# Editing a minibinder against a Sphingobacterium lipocalin-like protein

The target, a lipocalin-like domain-containing protein from Sphingobacterium (possibly one domain of it): MKLIIITAAIFGLLFSCNEDSLVEGYNTNNEDRGNIIGQWELTHTSAFTNGVETFSTDIVPDCPTKKDYEEFRLDGTGRYYDFDKSCEDKGHDLKWSKSGNIISYGSGGFTEEILLLDKTTLKVKWKGSNTVYYIDTYKKR

The starting design, a 70-residue minibinder: MKISEKYEIFKTFDPKTRIYLIKPSKKPSEEDIAELAEEVKEEKGAKKAKVVYRRPHRPRQFLIQLEPEA

A model of the two together, with the target as the first chain:
Amino acid sequence: MKLIIITAAIFGLLFSCNEDSLVEGYNTNNEDRGNIIGQWELTHTSAFTNGVETFSTDIVPDCPTKKDYEEFRLDGTGRYYDFDKSCEDKGHDLKWSKSGNIISYGSGGFTEEILLLDKTTLKVKWKGSNTVYYIDTYKKR
Amino acid sequence: MKISEKYEIFKTFDPKTRIYLIKPSKKPSEEDIAELAEEVKEEKGAKKAKVVYRRPHRPRQFLIQLEPEA
């Protein structure tokens, strides 16, 4: 009972999606949300005009050995890593913030709506015009 | 000289969607983007080409759709 109870409590947390919560100790209330912090590879984009899908395509990397990815950092900075044919990063730095399911970039002139954020997948919706929107799909690195 | 020769261009065409994914070696000017759309239109014998994807913070990544319409 003594060792089994301690083990069961620990293994309960270790066997559940709450394992990181026990390890971190300070943030048990975030267990059910994906964490946007980290690196996300762009894999797919689709476009909708007046609610109808007009195209859907996988993203083919320019660099044969590196995939383009977006990085979100805890301090509100980030970077889009845009690798060219020589696998050199031709991307650019970002500033971002998140409020609920809305990601804002720079001074807030460009925003995206999170449709899905879990441990492996990020899907965002953004407007190209009054009638056109896009859904971009990312995979966690 | 063609715009596609002015930039090192990675481009991939999907015949199902008739979309070029185009990533120039550096950020092109707006005039160069329009001329590049014309070049790919002529390359495929299309009637129309339209830049259909240009995310504000990805200045080198474009999708150009070739219209199959009359």
């Amino acid at each position: 009972m003594k060792l089994i109870i301690i083990t069961a409590a620990i293994f309960g947390l270790l066997f559940s999606c709450n394992e990181d919560s026990l390890v971190e100790g300070y943030n048990t209330n975030n267990e059910d949300r994906g964490n946007i912090i980290g690196q996300w590879e762009l894999t797919h984009t689709s476009a909708f005009t007046n609610g109808v899908e007009t195209f859907s395509t996988d993203i083919v990397p320019d660099c044969p050995t590196k995939k383009d990815y977006e990085e979100f950092r805890l301090d509100g900075t980030g970077r889009y890593y845009d690798f060219d044919k020589s696998c050199e990063d031709k991307g650019h730095d970002l500033k971002w913030s998140k409020s609920g399911n809305i990601i804002s970039y720079g001074s807030g002139g460009f925003t995206e709506e999170i449709l899905l954020l879990d441990k492996t997948t990020l899907k965002v919706k953004w407007k190209g015009s009054n009638t056109v929107y896009y859904i971009d799909t990312y995979k966690k690195r | 000289m063609k715009i596609s020769e002015k930039y090192e261009i990675f481009k991939t065409f999907d015949p199902k969607t008739r979309i070029y994914l185009i990533k120039p070696s550096k950020k092109p000017s707006e005039e160069d983007i329009a001329e590049l759309a014309e070049e790919v239109k002529e390359e495929k014998g299309a009637k129309k080409a339209k830049v259909v994807y240009r995310r504000p913070h990805r200045p080198r990544q474009f999708l150009i759709q070739l219209e199959p319409e009359a």

The site had two main regions. Along target residues 55 to 62, the binder's strands lay against Phe55, Val60 and Pro61. Elsewhere, binder loop residues 55 to 60 met the target's aromatic Tyr80, Phe110, Trp126 and Tyr138 and its acidic Glu70, Asp82, Glu112 and Asp136.

All structures and binding outcomes here were computed, and none was measured. Each trial was compared with the baseline, the best design up to that point. Residues belong to the binder unless identified as the target's.

## Trial 1

Glutamine in place of Leu21 gave a far better predicted binder. On the second strand, leucine had simply rested against target Val60. Glutamine kept that contact, added target Ile59, and hydrogen-bonded to the target's Thr57 and the backbone of Asp58 and Val60. Exposed backbone groups offer partners that a hydrocarbon cannot use, which probably explains the gain. This design became the baseline.

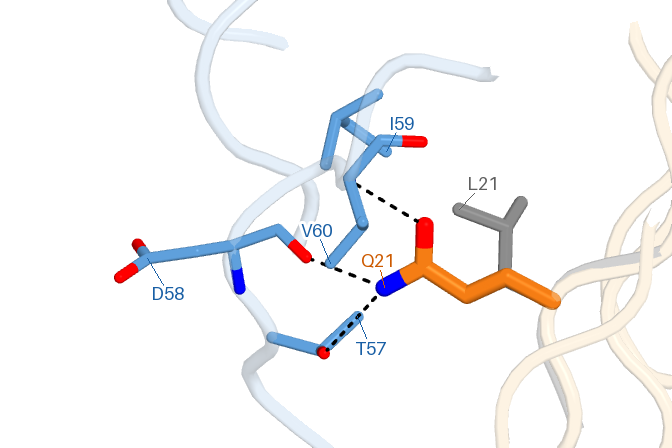
Glutamine in place of Leu21 beside target residues 57 to 60, with the old side chain gray, the new one orange and the target blue. Dashes in these pictures mark polar contacts in a single prediction; only those that persist from model to model count as bonds in the text.

## Trial 2

With methionine in place of Phe10 and alanine in place of Arg54, the design was a much poorer predicted binder. The first-strand phenylalanine had covered target Pro61 and Asp62, whereas methionine reached only Asp62. Loop position 54 grazed target Trp126 either way. Aromatic rings stack well on proline, so that loss may have mattered, though neither edit was tested alone.

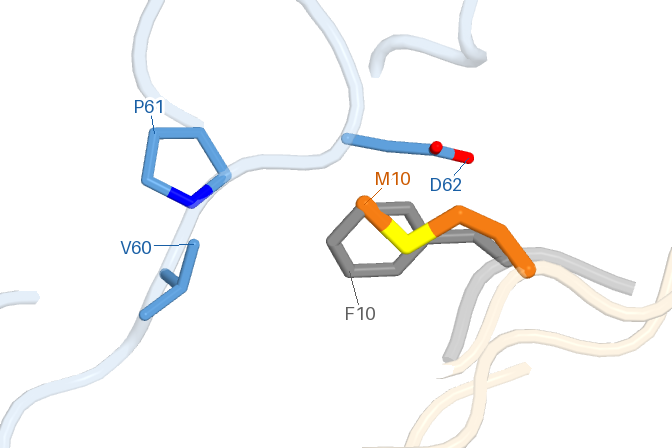
Methionine in place of Phe10, near target Val60, Pro61 and Asp62.

## Trial 3

Methionine in place of Pro56 made a far poorer predicted binder. Proline had nestled against target Phe110 and Trp126, and the variant could not be placed reliably. Proline's ring probably both fitted these aromatics and stiffened the loop.

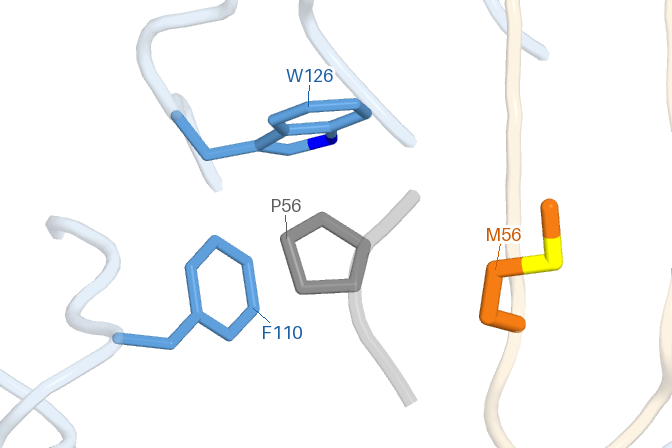
Methionine in place of Pro56, overlaid on the earlier pose by target Phe110 and Trp126.

## Trial 4

A much poorer predicted binder came from proline in place of Arg58. This loop arginine had formed a salt bridge with target Glu70, lain against target Tyr80 and hydrogen-bonded to target Tyr138. Proline, lacking both reach and charge, touched only target His92. The binder shifted, and Gln21 lost its bond to target Thr57.

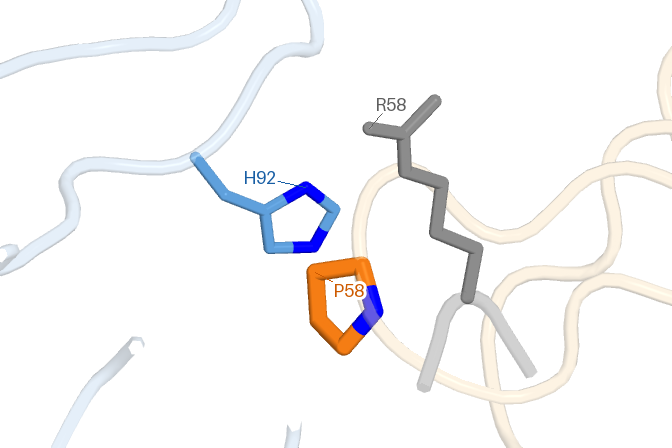
Proline in place of Arg58 near target His92, with the old binder overlaid on the new pose.

## Trial 5

Tryptophan in place of Ile19, with isoleucine in place of Gln61, produced a far poorer predicted binder. Ile19, on the second strand, had leaned on target Phe55, while Gln61 in the loop only brushed target Leu42, Ile59 and Tyr80. No dependable pose emerged. Tryptophan may have been too bulky, but either edit could have been responsible.

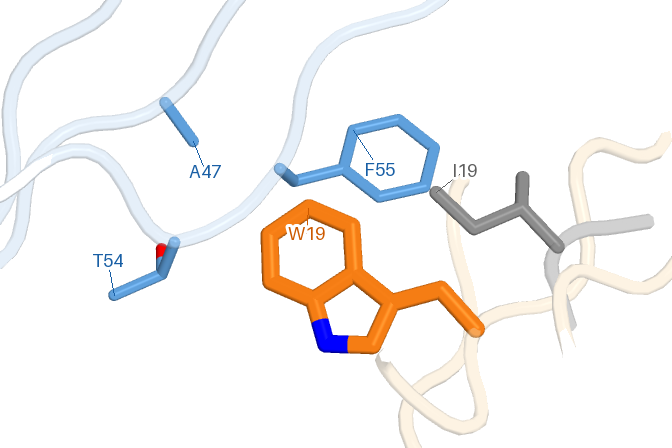
Tryptophan in place of Ile19, with target Ala47, Thr54 and Phe55.

## Trial 6

The design with glutamine in place of Arg60 and aspartate in place of Gln61 was a much poorer predicted binder. Arg60 had reached from the loop to form salt bridges with target Asp62 and Asp82. Neutral glutamine made neither, and Asp61 brought a negative charge close to target Asp82. Together, the edits appeared to exchange attraction for repulsion.

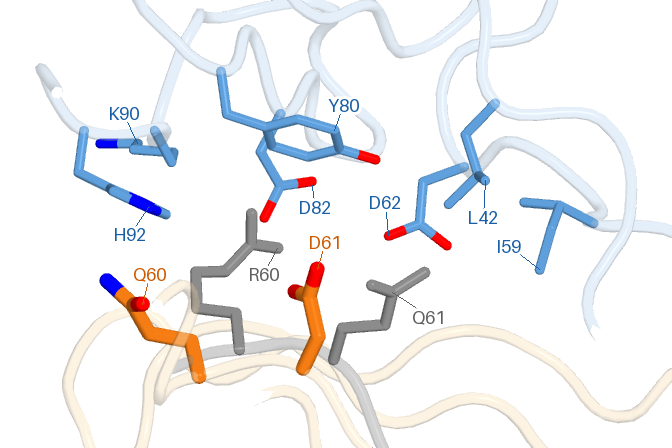
Glutamine in place of Arg60 and aspartate in place of Gln61, near target Asp62, Tyr80 and Asp82.

## Trial 7

Arginine in place of Gln21, together with alanine in place of Arg54, yielded a far poorer predicted binder. Arg21 kept the backbone bond to target Val60 but lost those to target Thr57 and Asp58. It formed a salt bridge with target Asp62 while Arg60 lost its own, suggesting that the two competed. Position 54 still skimmed target Trp126, and its share of the decline was unknown.

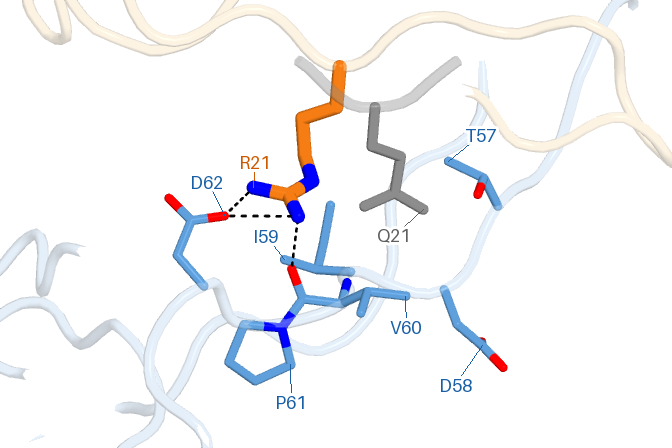
Arginine in place of Gln21, alongside target residues 57 to 62.

## Trial 8

Combining alanine in place of Phe10 with glutamate in place of Gln61 gave a much poorer predicted binder. Alanine left target Pro61 uncovered and scarcely reached target Asp62. Glutamate gained a hydrogen bond to target Tyr80 but put negative charge into an acidic neighborhood. Either effect might have outweighed the new bond.

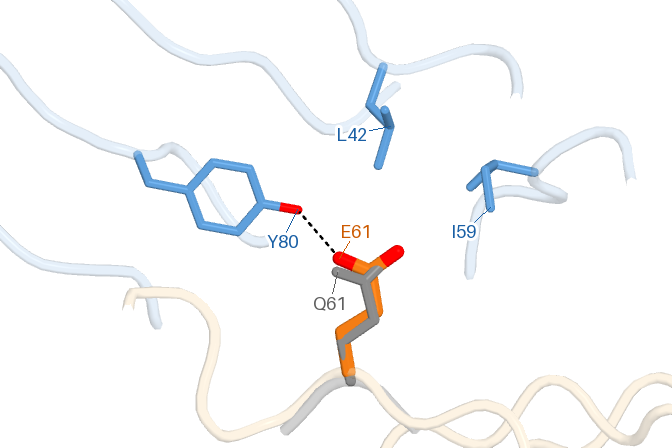
Glutamate in place of Gln61, with target Leu42, Ile59 and Tyr80.

## Trial 9

Tyrosine in place of Arg60 resulted in a far poorer predicted binder. The variant had no convincing pose. Like glutamine in trial 6, tyrosine could not form salt bridges with target Asp62 and Asp82, and this lone edit strengthened the case for a positive charge here.

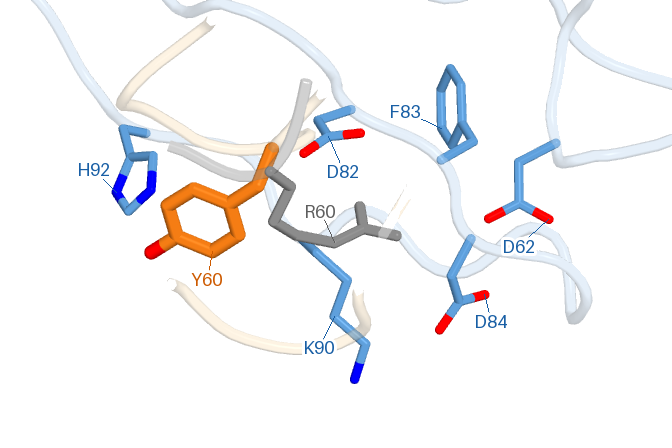
Tyrosine in place of Arg60, overlaid on the earlier pose near target Asp62, Asp82 and Lys90.

## Trial 10

With lysine in place of Arg55, the design was about as good a predicted binder as the baseline. Lysine preserved this loop position's packing against target Phe110 and Trp126 and its salt bridges to target Glu112 and Asp136, adding a hydrogen bond to target Tyr138. A long hydrocarbon stem with a positive tip apparently sufficed. The baseline kept arginine.

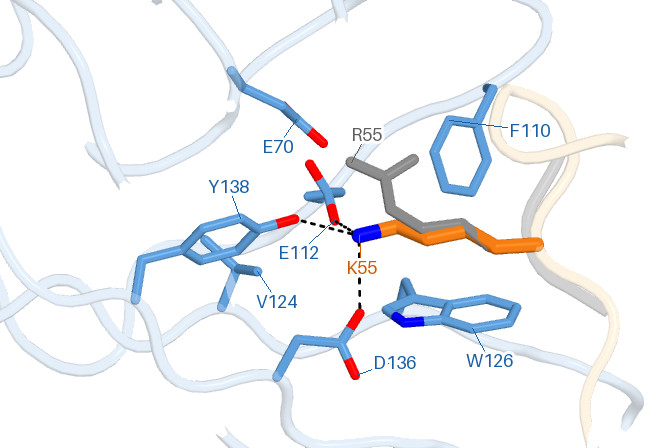
Lysine in place of Arg55, among target Phe110, Glu112, Trp126, Asp136 and Tyr138.

## Trial 11

Lysine in place of Arg55, now with tyrosine in place of Leu63, made a much poorer predicted binder. Lysine behaved as before, which pointed to tyrosine as the cause. On the fourth strand, leucine had touched target Phe55, and tyrosine extended to target Thr45 and Thr57 as well. However, Gln21 lost its contacts with target Thr57, Asp58 and Ile59, suggesting that the ring crowded it out.

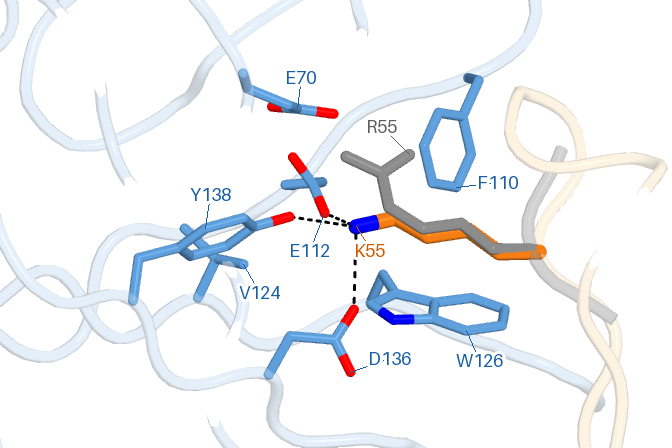
Lysine in place of Arg55, with target Phe110, Glu112, Trp126 and Asp136.

## Trial 12

A better predicted binder resulted from asparagine in place of Thr17 and threonine in place of Lys50. The loop residue Thr17 had hardly met target Ser56, whereas asparagine hydrogen-bonded to its backbone and lay against target Phe55. Asp14 also replaced Gln21 as the hydrogen-bond partner of target Thr57. Position 50, on the third strand, made no lasting target contact with either side chain. Both edits entered the baseline.

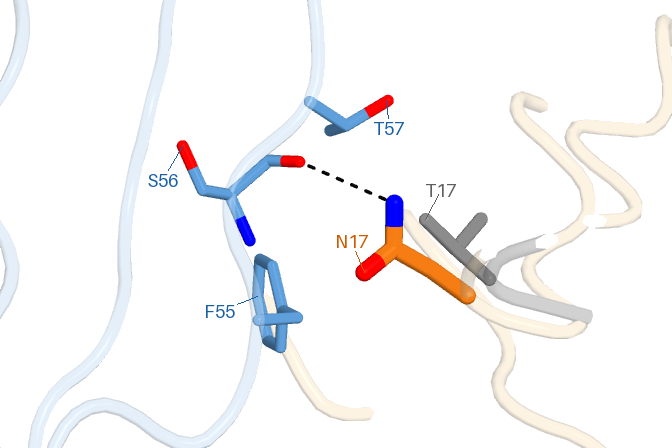
Asparagine in place of Thr17, beside target Phe55, Ser56 and Thr57.

## Trial 13

Tyrosine in place of Arg58 gave a poorer predicted binder. The ring settled against target Leu42 and Tyr80 but gave up the salt bridge to target Glu70 and the hydrogen bond to target Tyr138. As with proline in trial 4, packing seemed unable to replace those polar links.

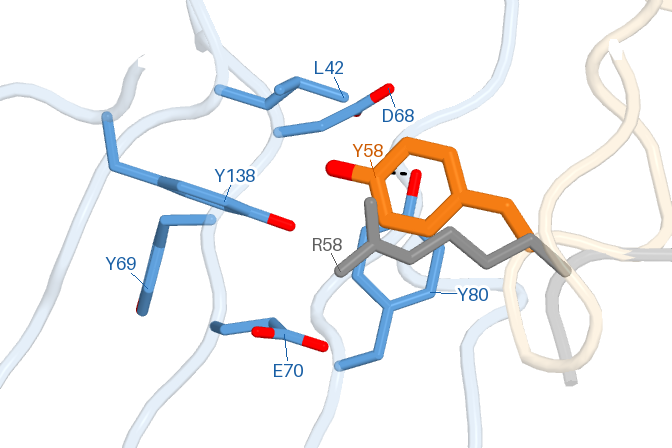
Tyrosine in place of Arg58, among target Leu42, Glu70, Tyr80 and Tyr138.

## Trial 14

Pairing asparagine in place of Glu8 with tyrosine in place of Arg58 produced a far poorer predicted binder. Tyrosine made the same exchange as before. Asn8 hydrogen-bonded to target Lys85 from a loop position previously without stable contact, but Arg55 left target Phe110 and Arg60 lost its salt bridge to target Asp62. The steeper decline implicated Asn8, though its own contact did not explain why.

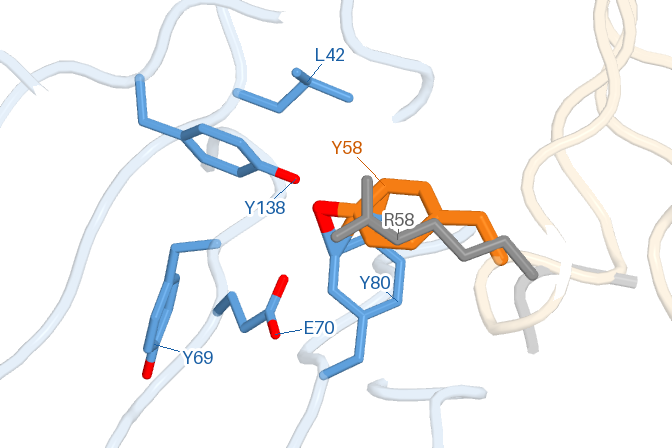
Tyrosine in place of Arg58, with target Leu42, Glu70, Tyr80 and Tyr138.

## Trial 15

Threonine in place of Asn17, restoring the original residue, made a poorer predicted binder. The packing against target Phe55 and the backbone bond to target Ser56 disappeared, as did Asp14's bond to target Thr57. Because Thr50 remained, this reversal supported crediting asparagine for the gain in trial 12.

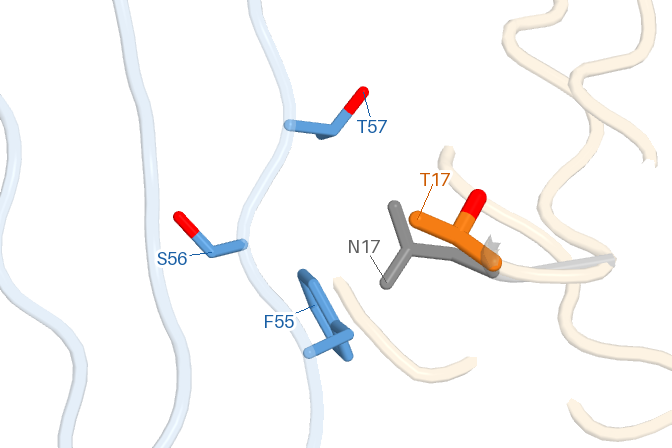
Threonine in place of Asn17, beside target Phe55, Ser56 and Thr57.

## Trial 16

With serine in place of Val52 and glutamine in place of Arg60, the design was a much poorer predicted binder. Its pose was uncertain. Val52, on the third strand, had touched target Phe55 and made a backbone hydrogen bond to target Tyr134. The edits removed a hydrophobic side chain and the charge serving target Asp62 and Asp82, and their effects could not be separated.

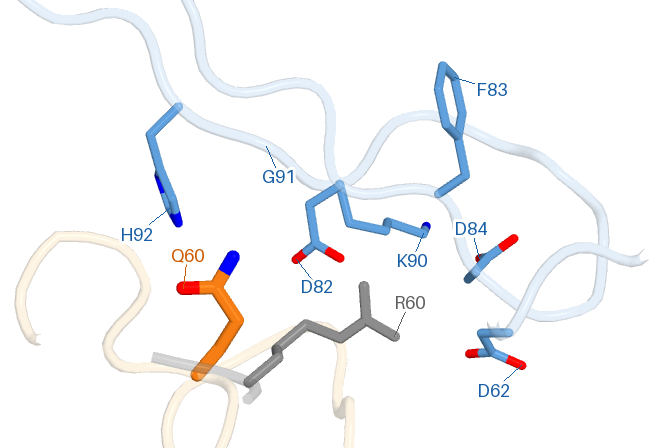
Glutamine in place of Arg60, overlaid on the earlier pose near target Asp62, Asp82 and Lys90.

## Trial 17

Isoleucine in place of Val40, with proline in place of Arg54, yielded a far poorer predicted binder. Position 40, in the helix, had no regular target contact, and Arg54 had only grazed target Trp126. Nearby, however, Val52 lost its backbone bond to target Tyr134, and Tyr53 pulled away from target Thr45 and Trp126. Proline may have distorted the adjoining strand, although an effect of Ile40 could not be excluded.

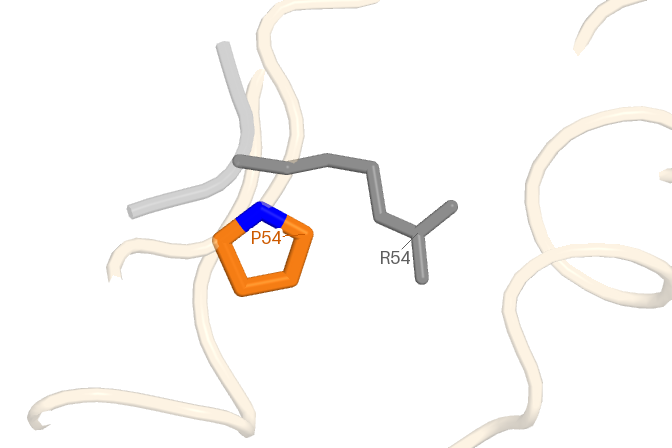
Proline in place of Arg54, with no target residue close enough to draw.

## Trial 18

Phenylalanine in place of Gln21 made a much poorer predicted binder. The ring covered target Thr57, Ile59 and Val60 but could not hydrogen-bond to the backbone there, and Phe10 lost contact with target Pro61. Like leucine, it apparently offered packing where polar partners were also needed.

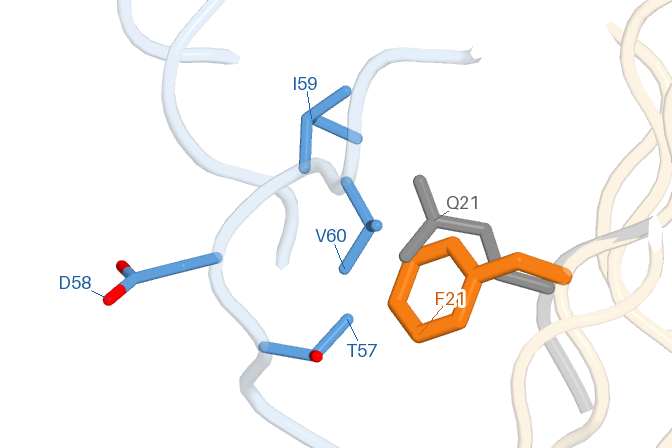
Phenylalanine in place of Gln21, alongside target residues 57 to 60.

## The final design

The best design was that of trial 12: MKISEKYEIFKTFDPKNRIYQIKPSKKPSEEDIAELAEEVKEEKGAKKATVVYRRPHRPRQFLIQLEPEA

It carried asparagine in place of Thr17, glutamine in place of Leu21 and threonine in place of Lys50. It was a far better predicted binder than the starting design, with a confidently modelled interface.

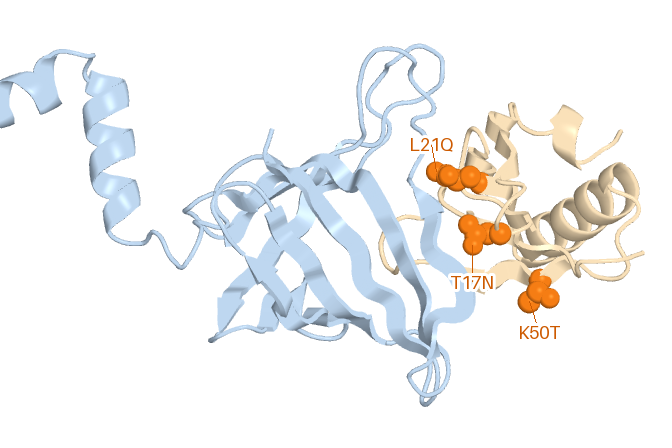
The final complex, with the target pale blue, the binder pale orange and the changed side chains as orange spheres.

## What this target wants from a binder

Along target residues 55 to 60, the predictions favored neutral amides that could both pack and bond to the backbone: asparagine at binder position 17 and glutamine at 21. In the loop, they favored positive charge, with arginine at 58 for target Glu70, arginine at 60 for target Asp62 and Asp82, and arginine or lysine at 55 for target Glu112. Proline at 56 suited the target's Phe110 and Trp126.

Phe10 against target Pro61, and Ile19, Val52 and Leu63 around target Phe55, appeared worth keeping, although they were changed only in paired edits. Tyr53 and Lys23 made extensive contacts but went untested.

The predictions disfavored purely hydrophobic side chains at 21 and uncharged ones at 58 or 60. Less certainly, they argued against large aromatics at 19 or 63, acids at 61 and proline at 54. An added contact was of little predicted value when it came at the cost of established hydrogen bonds or salt bridges.